# Redesigning a nanobody against a DUF995 domain-containing protein, change by change

The target is a DUF995 domain-containing protein from Paracoccaceae, and the binder is a nanobody. Residues are numbered sequentially along each chain as shown.

Target sequence: MLIRTLILLALLAAPAPAQPPMSAEAFDAYTRGKTLFYGFDGQPYGVEQYLDGRRVIWSFLDSDCRHGVWYEEAGQICFLYEHRSDPQCWSYFISDGRLTARFENRTDATEIYESEEIGEKMQCFTPEAGS

Starting nanobody: QVQLVETGGGLVQTGGSLRLSCKASGRTSSISSMGWFRQAPGKERDFVAKIWVPVDFPTYADSVKGRFTISRDNASNMVYLLMNNLKPEDTAVYYCAAKRSQSGREYSAEEYDYWGQGTQVTVSS

Every structure and every binding effect described here is a computed prediction; none was measured.

## Step 1: W52H

The first change replaced Trp52, in the nanobody's CDR2, with His. It came out ahead of the starting design in the prediction and became the current lead. Trp52 had packed against the target's Phe60 and Asp62, whereas His52 kept only the Phe60 contact. The gain appeared next door, where the binder's Lys50 formed a salt bridge with Asp62, although it also sat near the like-charged Arg66. The smaller ring may have left Lys50 more room to reach the acid.

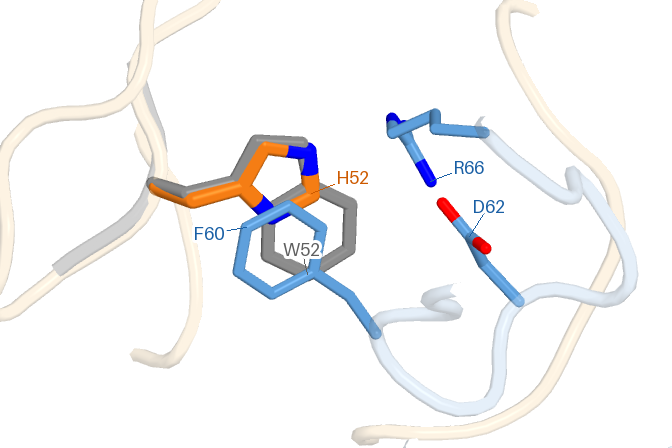
Close-up of W52H with the target's Phe60, Asp62 and Arg66; the old side chain is gray, the new one orange and the target's residues blue. Each close-up shows one of several predicted models, with close polar atoms joined by dashes; some don't hold up in repeat predictions, and the text doesn't count them.

## Step 2: G104D

Gly104, in CDR3, became Asp. Predicted affinity was essentially unchanged, so the lead stayed as it was. Both Gly104 and Asp104 made only marginal contact with the target's Leu61, Asp62 and Ser63, and the modelled pose shifted somewhat. The new charge found no partner, which may be why it brought no benefit.

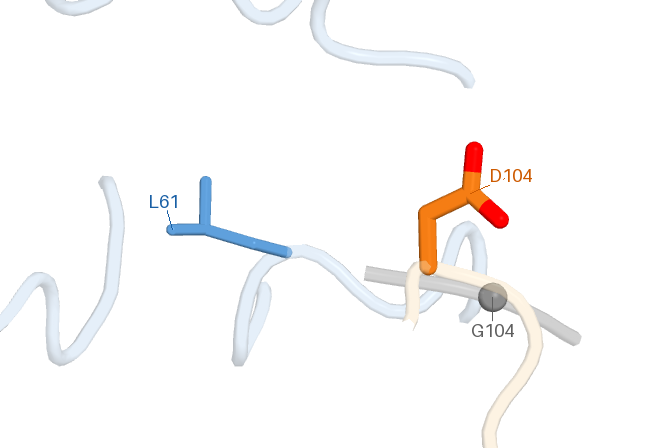
Close-up of G104D with the target's Leu61.

## Step 3: F57R and P58Y

Two neighbouring CDR2 residues changed together: Phe57 to Arg and Pro58 to Tyr. Predicted affinity was far lower, and the pair was dropped. In the lead, Phe57 packed among the target's Phe60, Arg66, Tyr81, Arg84 and Gln88, while Pro58 packed on Arg84 and made a backbone hydrogen bond to it. The model could not place the double variant reliably, so its new contacts can't be read. A likely problem is that Arg57 brought positive charge to a site already holding two arginines, but the effect of Tyr58 can't be separated out.

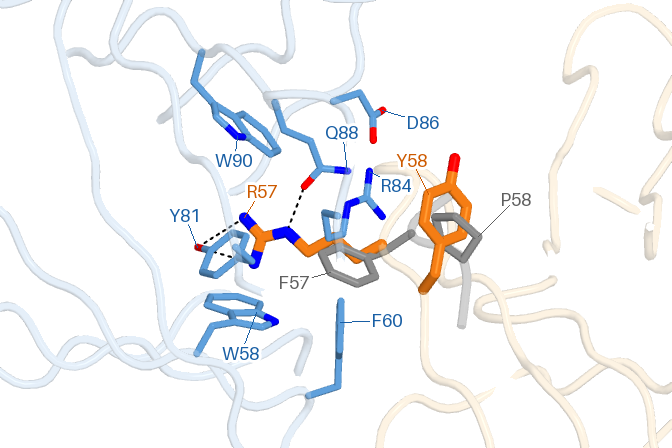
Close-up of F57R and P58Y with target residues including Phe60, Tyr81, Arg84, Asp86 and Gln88.

## Step 4: V55T and P58N

Again in CDR2, Val55 became Thr and Pro58 became Asn. This pair came out ahead in the prediction and was carried forward. Val55 had packed on the target's Trp90 and Phe103, with a backbone hydrogen bond to Arg106. Thr55 kept all of that and added hydrogen bonds to Tyr45 and Gln88. Asn58 kept the backbone hydrogen bond to Arg84 and gained one from its side chain, in place of proline's packing. Small polar side chains probably suit these spots because they can satisfy polar neighbours without giving up much contact, though the two contributions were not separated.

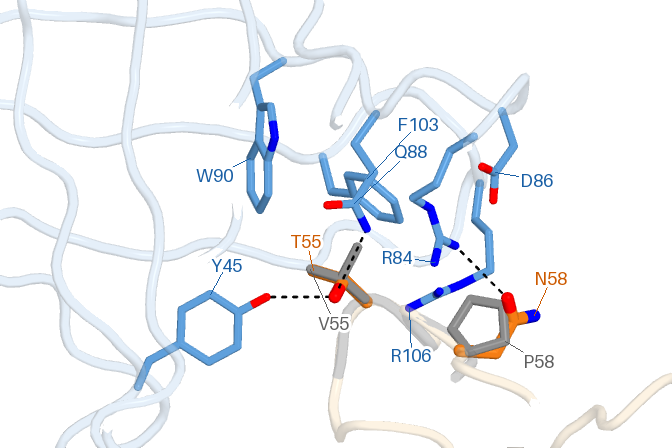
Close-up of V55T and P58N with target residues including Tyr45, Arg84, Gln88, Trp90 and Arg106.

## Step 5: H52R and P54W

His52 became Arg and Pro54 became Trp, both in CDR2. The prediction put this pair far behind, and the lead was unchanged. His52 had packed on the target's Phe60. Pro54 had packed on Phe40, Tyr45 and Thr110 and made a backbone hydrogen bond to Arg106. No trustworthy placement emerged for the variant. Tryptophan is much bulkier than proline and may not have fitted in that contact, but Arg52 could equally have contributed to the loss.

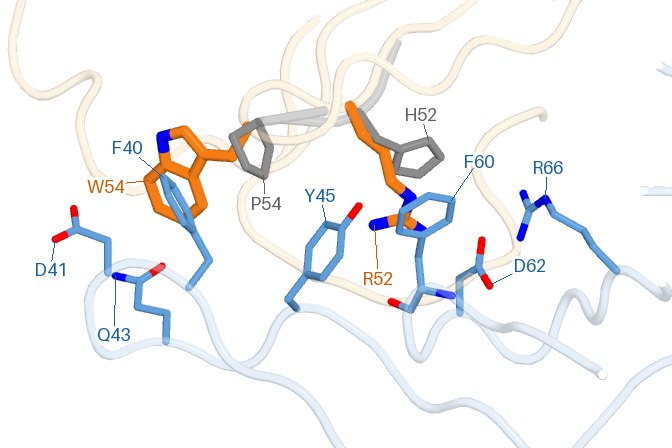
Close-up of H52R and P54W, with the variant laid onto the earlier design's pose, and target residues including Phe40, Tyr45, Phe60, Asp62 and Arg66.

## Step 6: P54A and F57H

The next pair turned Pro54 into Ala and Phe57 into His. Predicted affinity was again far lower, and neither change was kept. Pro54 still had its contacts with the target's Phe40, Tyr45, Thr110 and Arg106, and Phe57 still sat among Phe60, Arg66, Tyr81, Arg84 and Gln88. The variant's own interface was too uncertain to interpret. Both replacements offer less greasy surface than the originals, which is a plausible reason for the drop, but the pair does not show which mattered more.

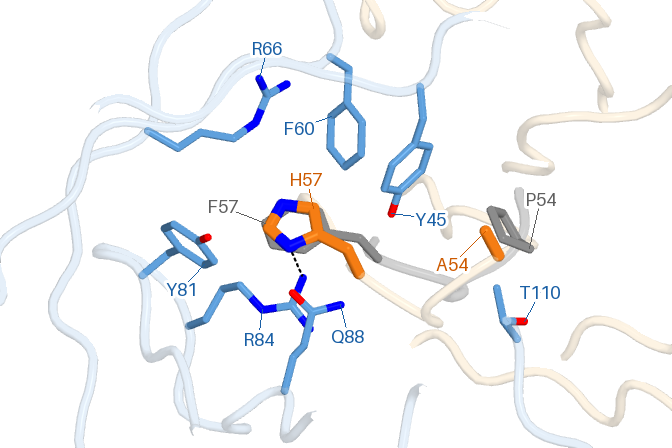
Close-up of P54A and F57H with target residues including Tyr45, Phe60, Arg66, Arg84 and Thr110.

## Step 7: N58E and Q102M

Here Asn58 in CDR2 became Glu, and Gln102 in CDR3 became Met. The pair came out behind in the prediction and was set aside. Glu58 kept the backbone hydrogen bond to the target's Arg84 but lost the side-chain one, and its negative charge lay close to Asp86. That repulsion may have counted against it. Met102 exchanged packing on Pro44 for packing on Phe40 and Gln43. Nearby, the backbone hydrogen bond from Thr55 to Arg106 gave way to one from Val53, and Pro54 gained a backbone hydrogen bond to Thr110, so the balance of contacts was mixed.

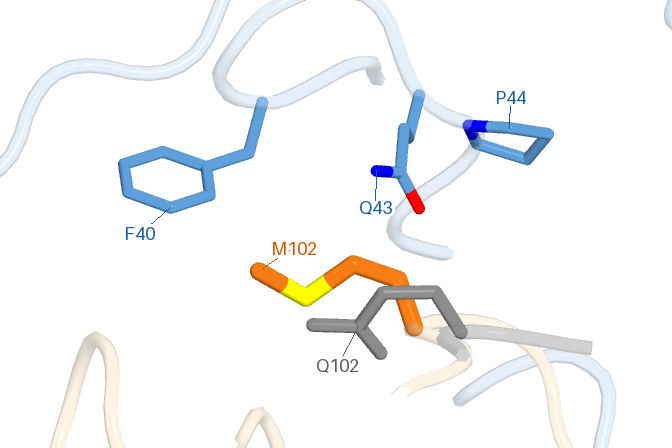
Close-up of Q102M, with the old binder laid onto the new pose, and the target's Phe40, Gln43 and Pro44.

## Step 8: S101T and E106Y

Two CDR3 residues changed: Ser101 to Thr and Glu106 to Tyr. Predicted affinity was higher, and the pair joined the current lead. Neither Ser101 nor Thr101 held a steady contact with the target. Glu106, by contrast, had sat near the like-charged Asp62. Tyr106 packed on Asp62, Ser63, Asp64 and Phe125, with a backbone-to-backbone hydrogen bond to Asp62. Replacing a repelling acid with a neutral aromatic ring probably helped, and the contacts point to position 106, although the two changes were never tested apart.

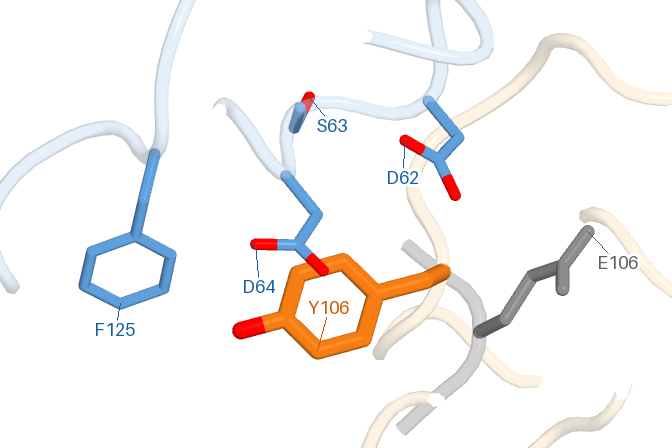
Close-up of E106Y with the target's Asp62, Ser63, Asp64 and Phe125.

## Step 9: D56S and F57W

Back in CDR2, Asp56 became Ser and Phe57 became Trp. The result was far behind the current lead in the prediction, so both were rejected. Trp57 packed on the same target residues as Phe57 had: Trp58, Phe60, Arg66, Tyr81 and Arg84. Ser56, however, could not replace the salt bridge between Asp56 and the target's Arg106. Pro54 also lost its packing on Phe40 and Tyr45 and its backbone hydrogen bond to Arg106. Losing the charge pairing probably hurt, though a new salt bridge from Lys50 to Asp64 offset some of it and Trp57's share is unknown.

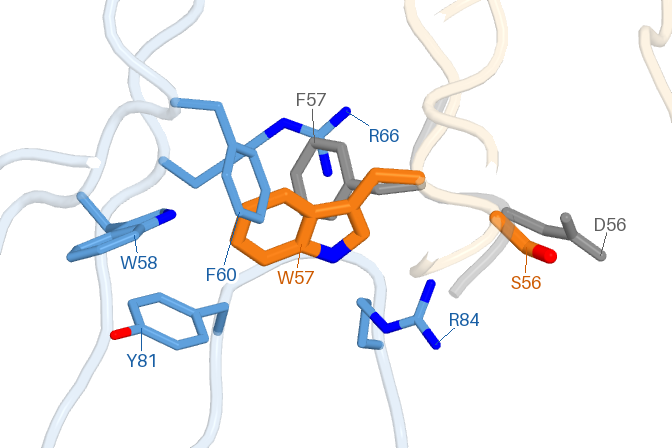
Close-up of D56S and F57W, with the old binder laid onto the new pose, and the target's Trp58, Phe60, Arg66, Tyr81 and Arg84.

## Step 10: Y106F and Y107R

In CDR3, Tyr106 became Phe and Tyr107 became Arg. Predicted affinity was lower, and the lead stood. Phe106 still packed on the target's Asp62 and Asp64 but lost contact with Ser63 and Phe125, as well as the backbone hydrogen bond to Asp62. Arg107 gave up packing on Phe125 for a salt bridge with Asp64. That new charge pairing apparently did not make up for the lost aromatic contact.

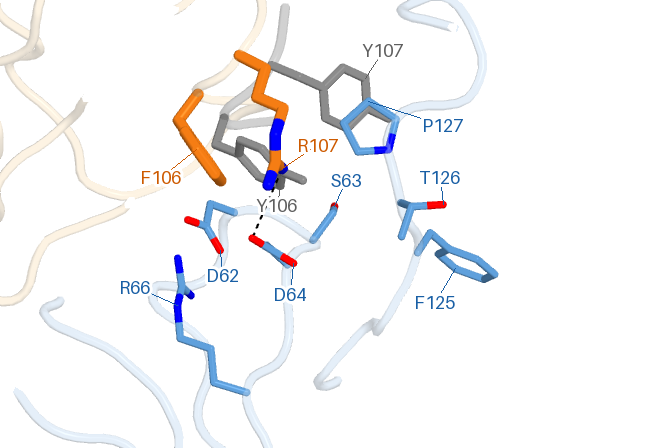
Close-up of Y106F and Y107R with target residues including Asp62, Ser63, Asp64 and Phe125.

## Step 11: G104N

Gly104 was tried as Asn, on its own. It came out behind in the prediction and was not kept. Gly104 had by now formed a backbone-to-backbone hydrogen bond with the target's Leu61; Asn104 had no steady contact at all. The pose moved, and neighbouring Gln102 and Ser103 lost their packing on Tyr45, Phe60 and Leu61. A polar side chain without a partner probably had little to offer here.

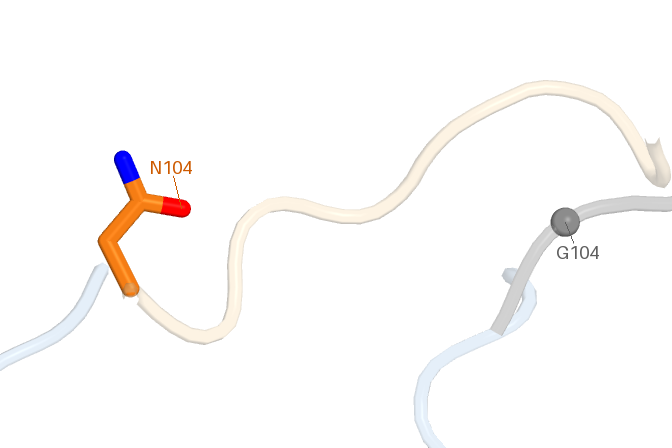
Close-up of G104N, with the old binder laid onto the new pose; no target residue is close enough to be drawn.

## Step 12: S103R and Y107F

Ser103 became Arg and Tyr107 became Phe, both in CDR3. This pair also had lower predicted affinity and was left out. Ser103 had packed on the target's Leu61, while Arg103 only grazed Gln43. Phe107 moved from Phe125 to Phe37 and Leu61, a reasonable greasy contact in itself. Yet the pose shifted, and the backbone hydrogen bond between Gly104 and Leu61 was lost along with Gln102's packing. The long, charged Arg103 may have been hard to accommodate, but the pair leaves this open.

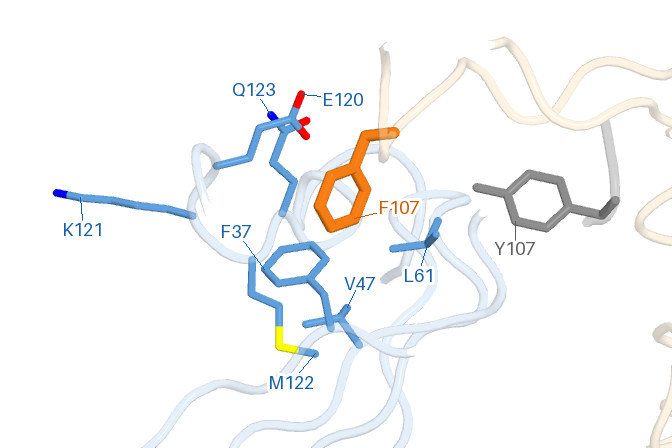
Close-up of Y107F, with the old binder laid onto the new pose, and target residues including Phe37, Leu61, Lys121 and Met122.

## Step 13: S103T and Y106L

The next pair changed Ser103 to Thr and Tyr106 to Leu. The prediction placed it far behind, and the lead was retained. Thr103 kept its packing on the target's Leu61 and added Pro44. Leu106 kept the backbone hydrogen bond to Asp62 but lost packing on Ser63 and Phe125. Losing the aromatic ring may have cost something, but these modest differences don't fully explain so large a drop.

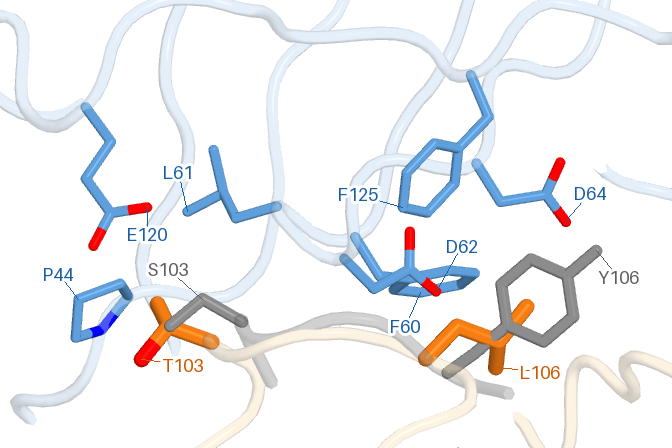
Close-up of S103T and Y106L with target residues including Pro44, Leu61, Asp62, Asp64 and Phe125.

## Step 14: H52Y and G104F

This step paired His52 to Tyr in CDR2 with Gly104 to Phe in CDR3. It came out ahead in the prediction and became the current lead. Tyr52 packed on the target's Phe60 and Asp62 and hydrogen-bonded to Asp62 and Arg66, where His52 had touched only Phe60. Phe104 gave up glycine's backbone hydrogen bond to Leu61 but packed on Phe37, Tyr38, Pro44, Leu61, Ser115 and Glu117. The large aromatic ring probably suits this mostly greasy surface, though the credit is shared with Tyr52.

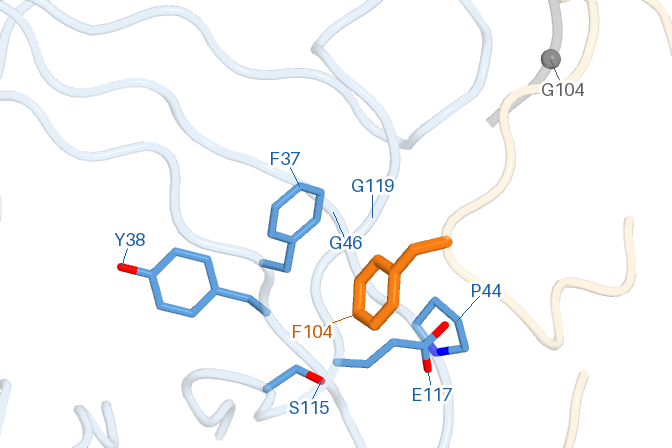
Close-up of G104F, with the old binder laid onto the new pose, and target residues including Phe37, Tyr38, Pro44, Ser115 and Glu117.

## Step 15: P54I and S103R

Pro54 became Ile and Ser103 became Arg. Predicted affinity was lower, and the pair was not adopted. Ile54 still packed on the target's Phe40 and Tyr45 and kept the backbone hydrogen bond to Arg106, but it lost Thr110. Arg103 made no more than slight contact with Pro44, and Thr55 lost its hydrogen bond to Tyr45. Ile54's different shape may have disturbed a close fit, but Arg103 could also be responsible.

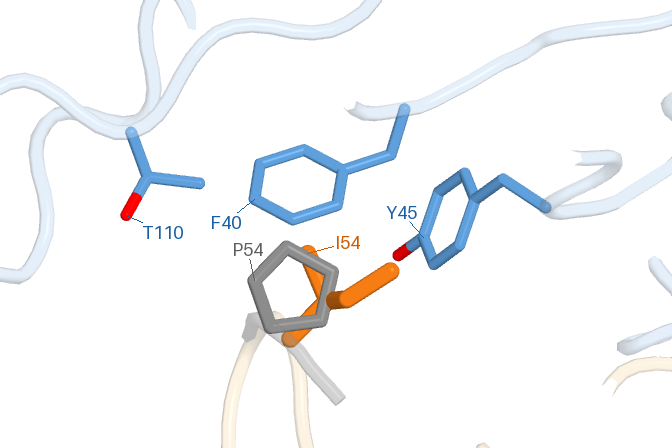
Close-up of P54I with the target's Phe40, Tyr45 and Thr110.

## The resulting design

The best design overall was therefore the lead from step 14, carrying W52Y, V55T, P58N, S101T, G104F and E106Y relative to the start. Its predicted affinity was far higher than the starting nanobody's.

Final nanobody: QVQLVETGGGLVQTGGSLRLSCKASGRTSSISSMGWFRQAPGKERDFVAKIYVPTDFNTYADSVKGRFTISRDNASNMVYLLMNNLKPEDTAVYYCAAKRTQSFRYYSAEEYDYWGQGTQVTVSS

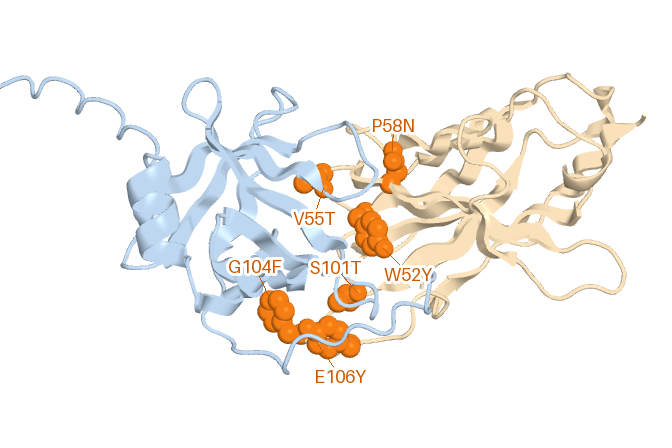
The whole final complex, with the target pale blue, the binder pale orange and the side chains that differ from the start shown as orange spheres.

## What this target wants from a binder

The predictions favor a CDR2 that combines snug packing with well-placed polar groups. Pro54 and Phe57 look like anchors: every replacement lost, although always alongside another change. Asp56 is worth keeping for its salt bridge with the target's Arg106; its one replacement was also part of a losing pair. Thr55 and Asn58 suit their polar surroundings, while an acid at 58 risks repulsion from Asp86. At position 52, His was predicted to beat Trp by itself, and Tyr then did well together with Phe104. Lys50 complements the target's Asp62.

In CDR3, position 104 favors a large aromatic side chain that can cover Phe37, Tyr38, Pro44 and Leu61. Asp there was neutral and Asn worse, each tested alone. Tyr is the best-supported choice at 106, where Glu lay close to Asp62 and both Phe and Leu appeared in losing pairs. Tyr107 also seems worth keeping, and Arg at 103 is best avoided, since it featured in two losing pairs. Because most changes were made in twos, these remain leanings rather than settled rules for each position.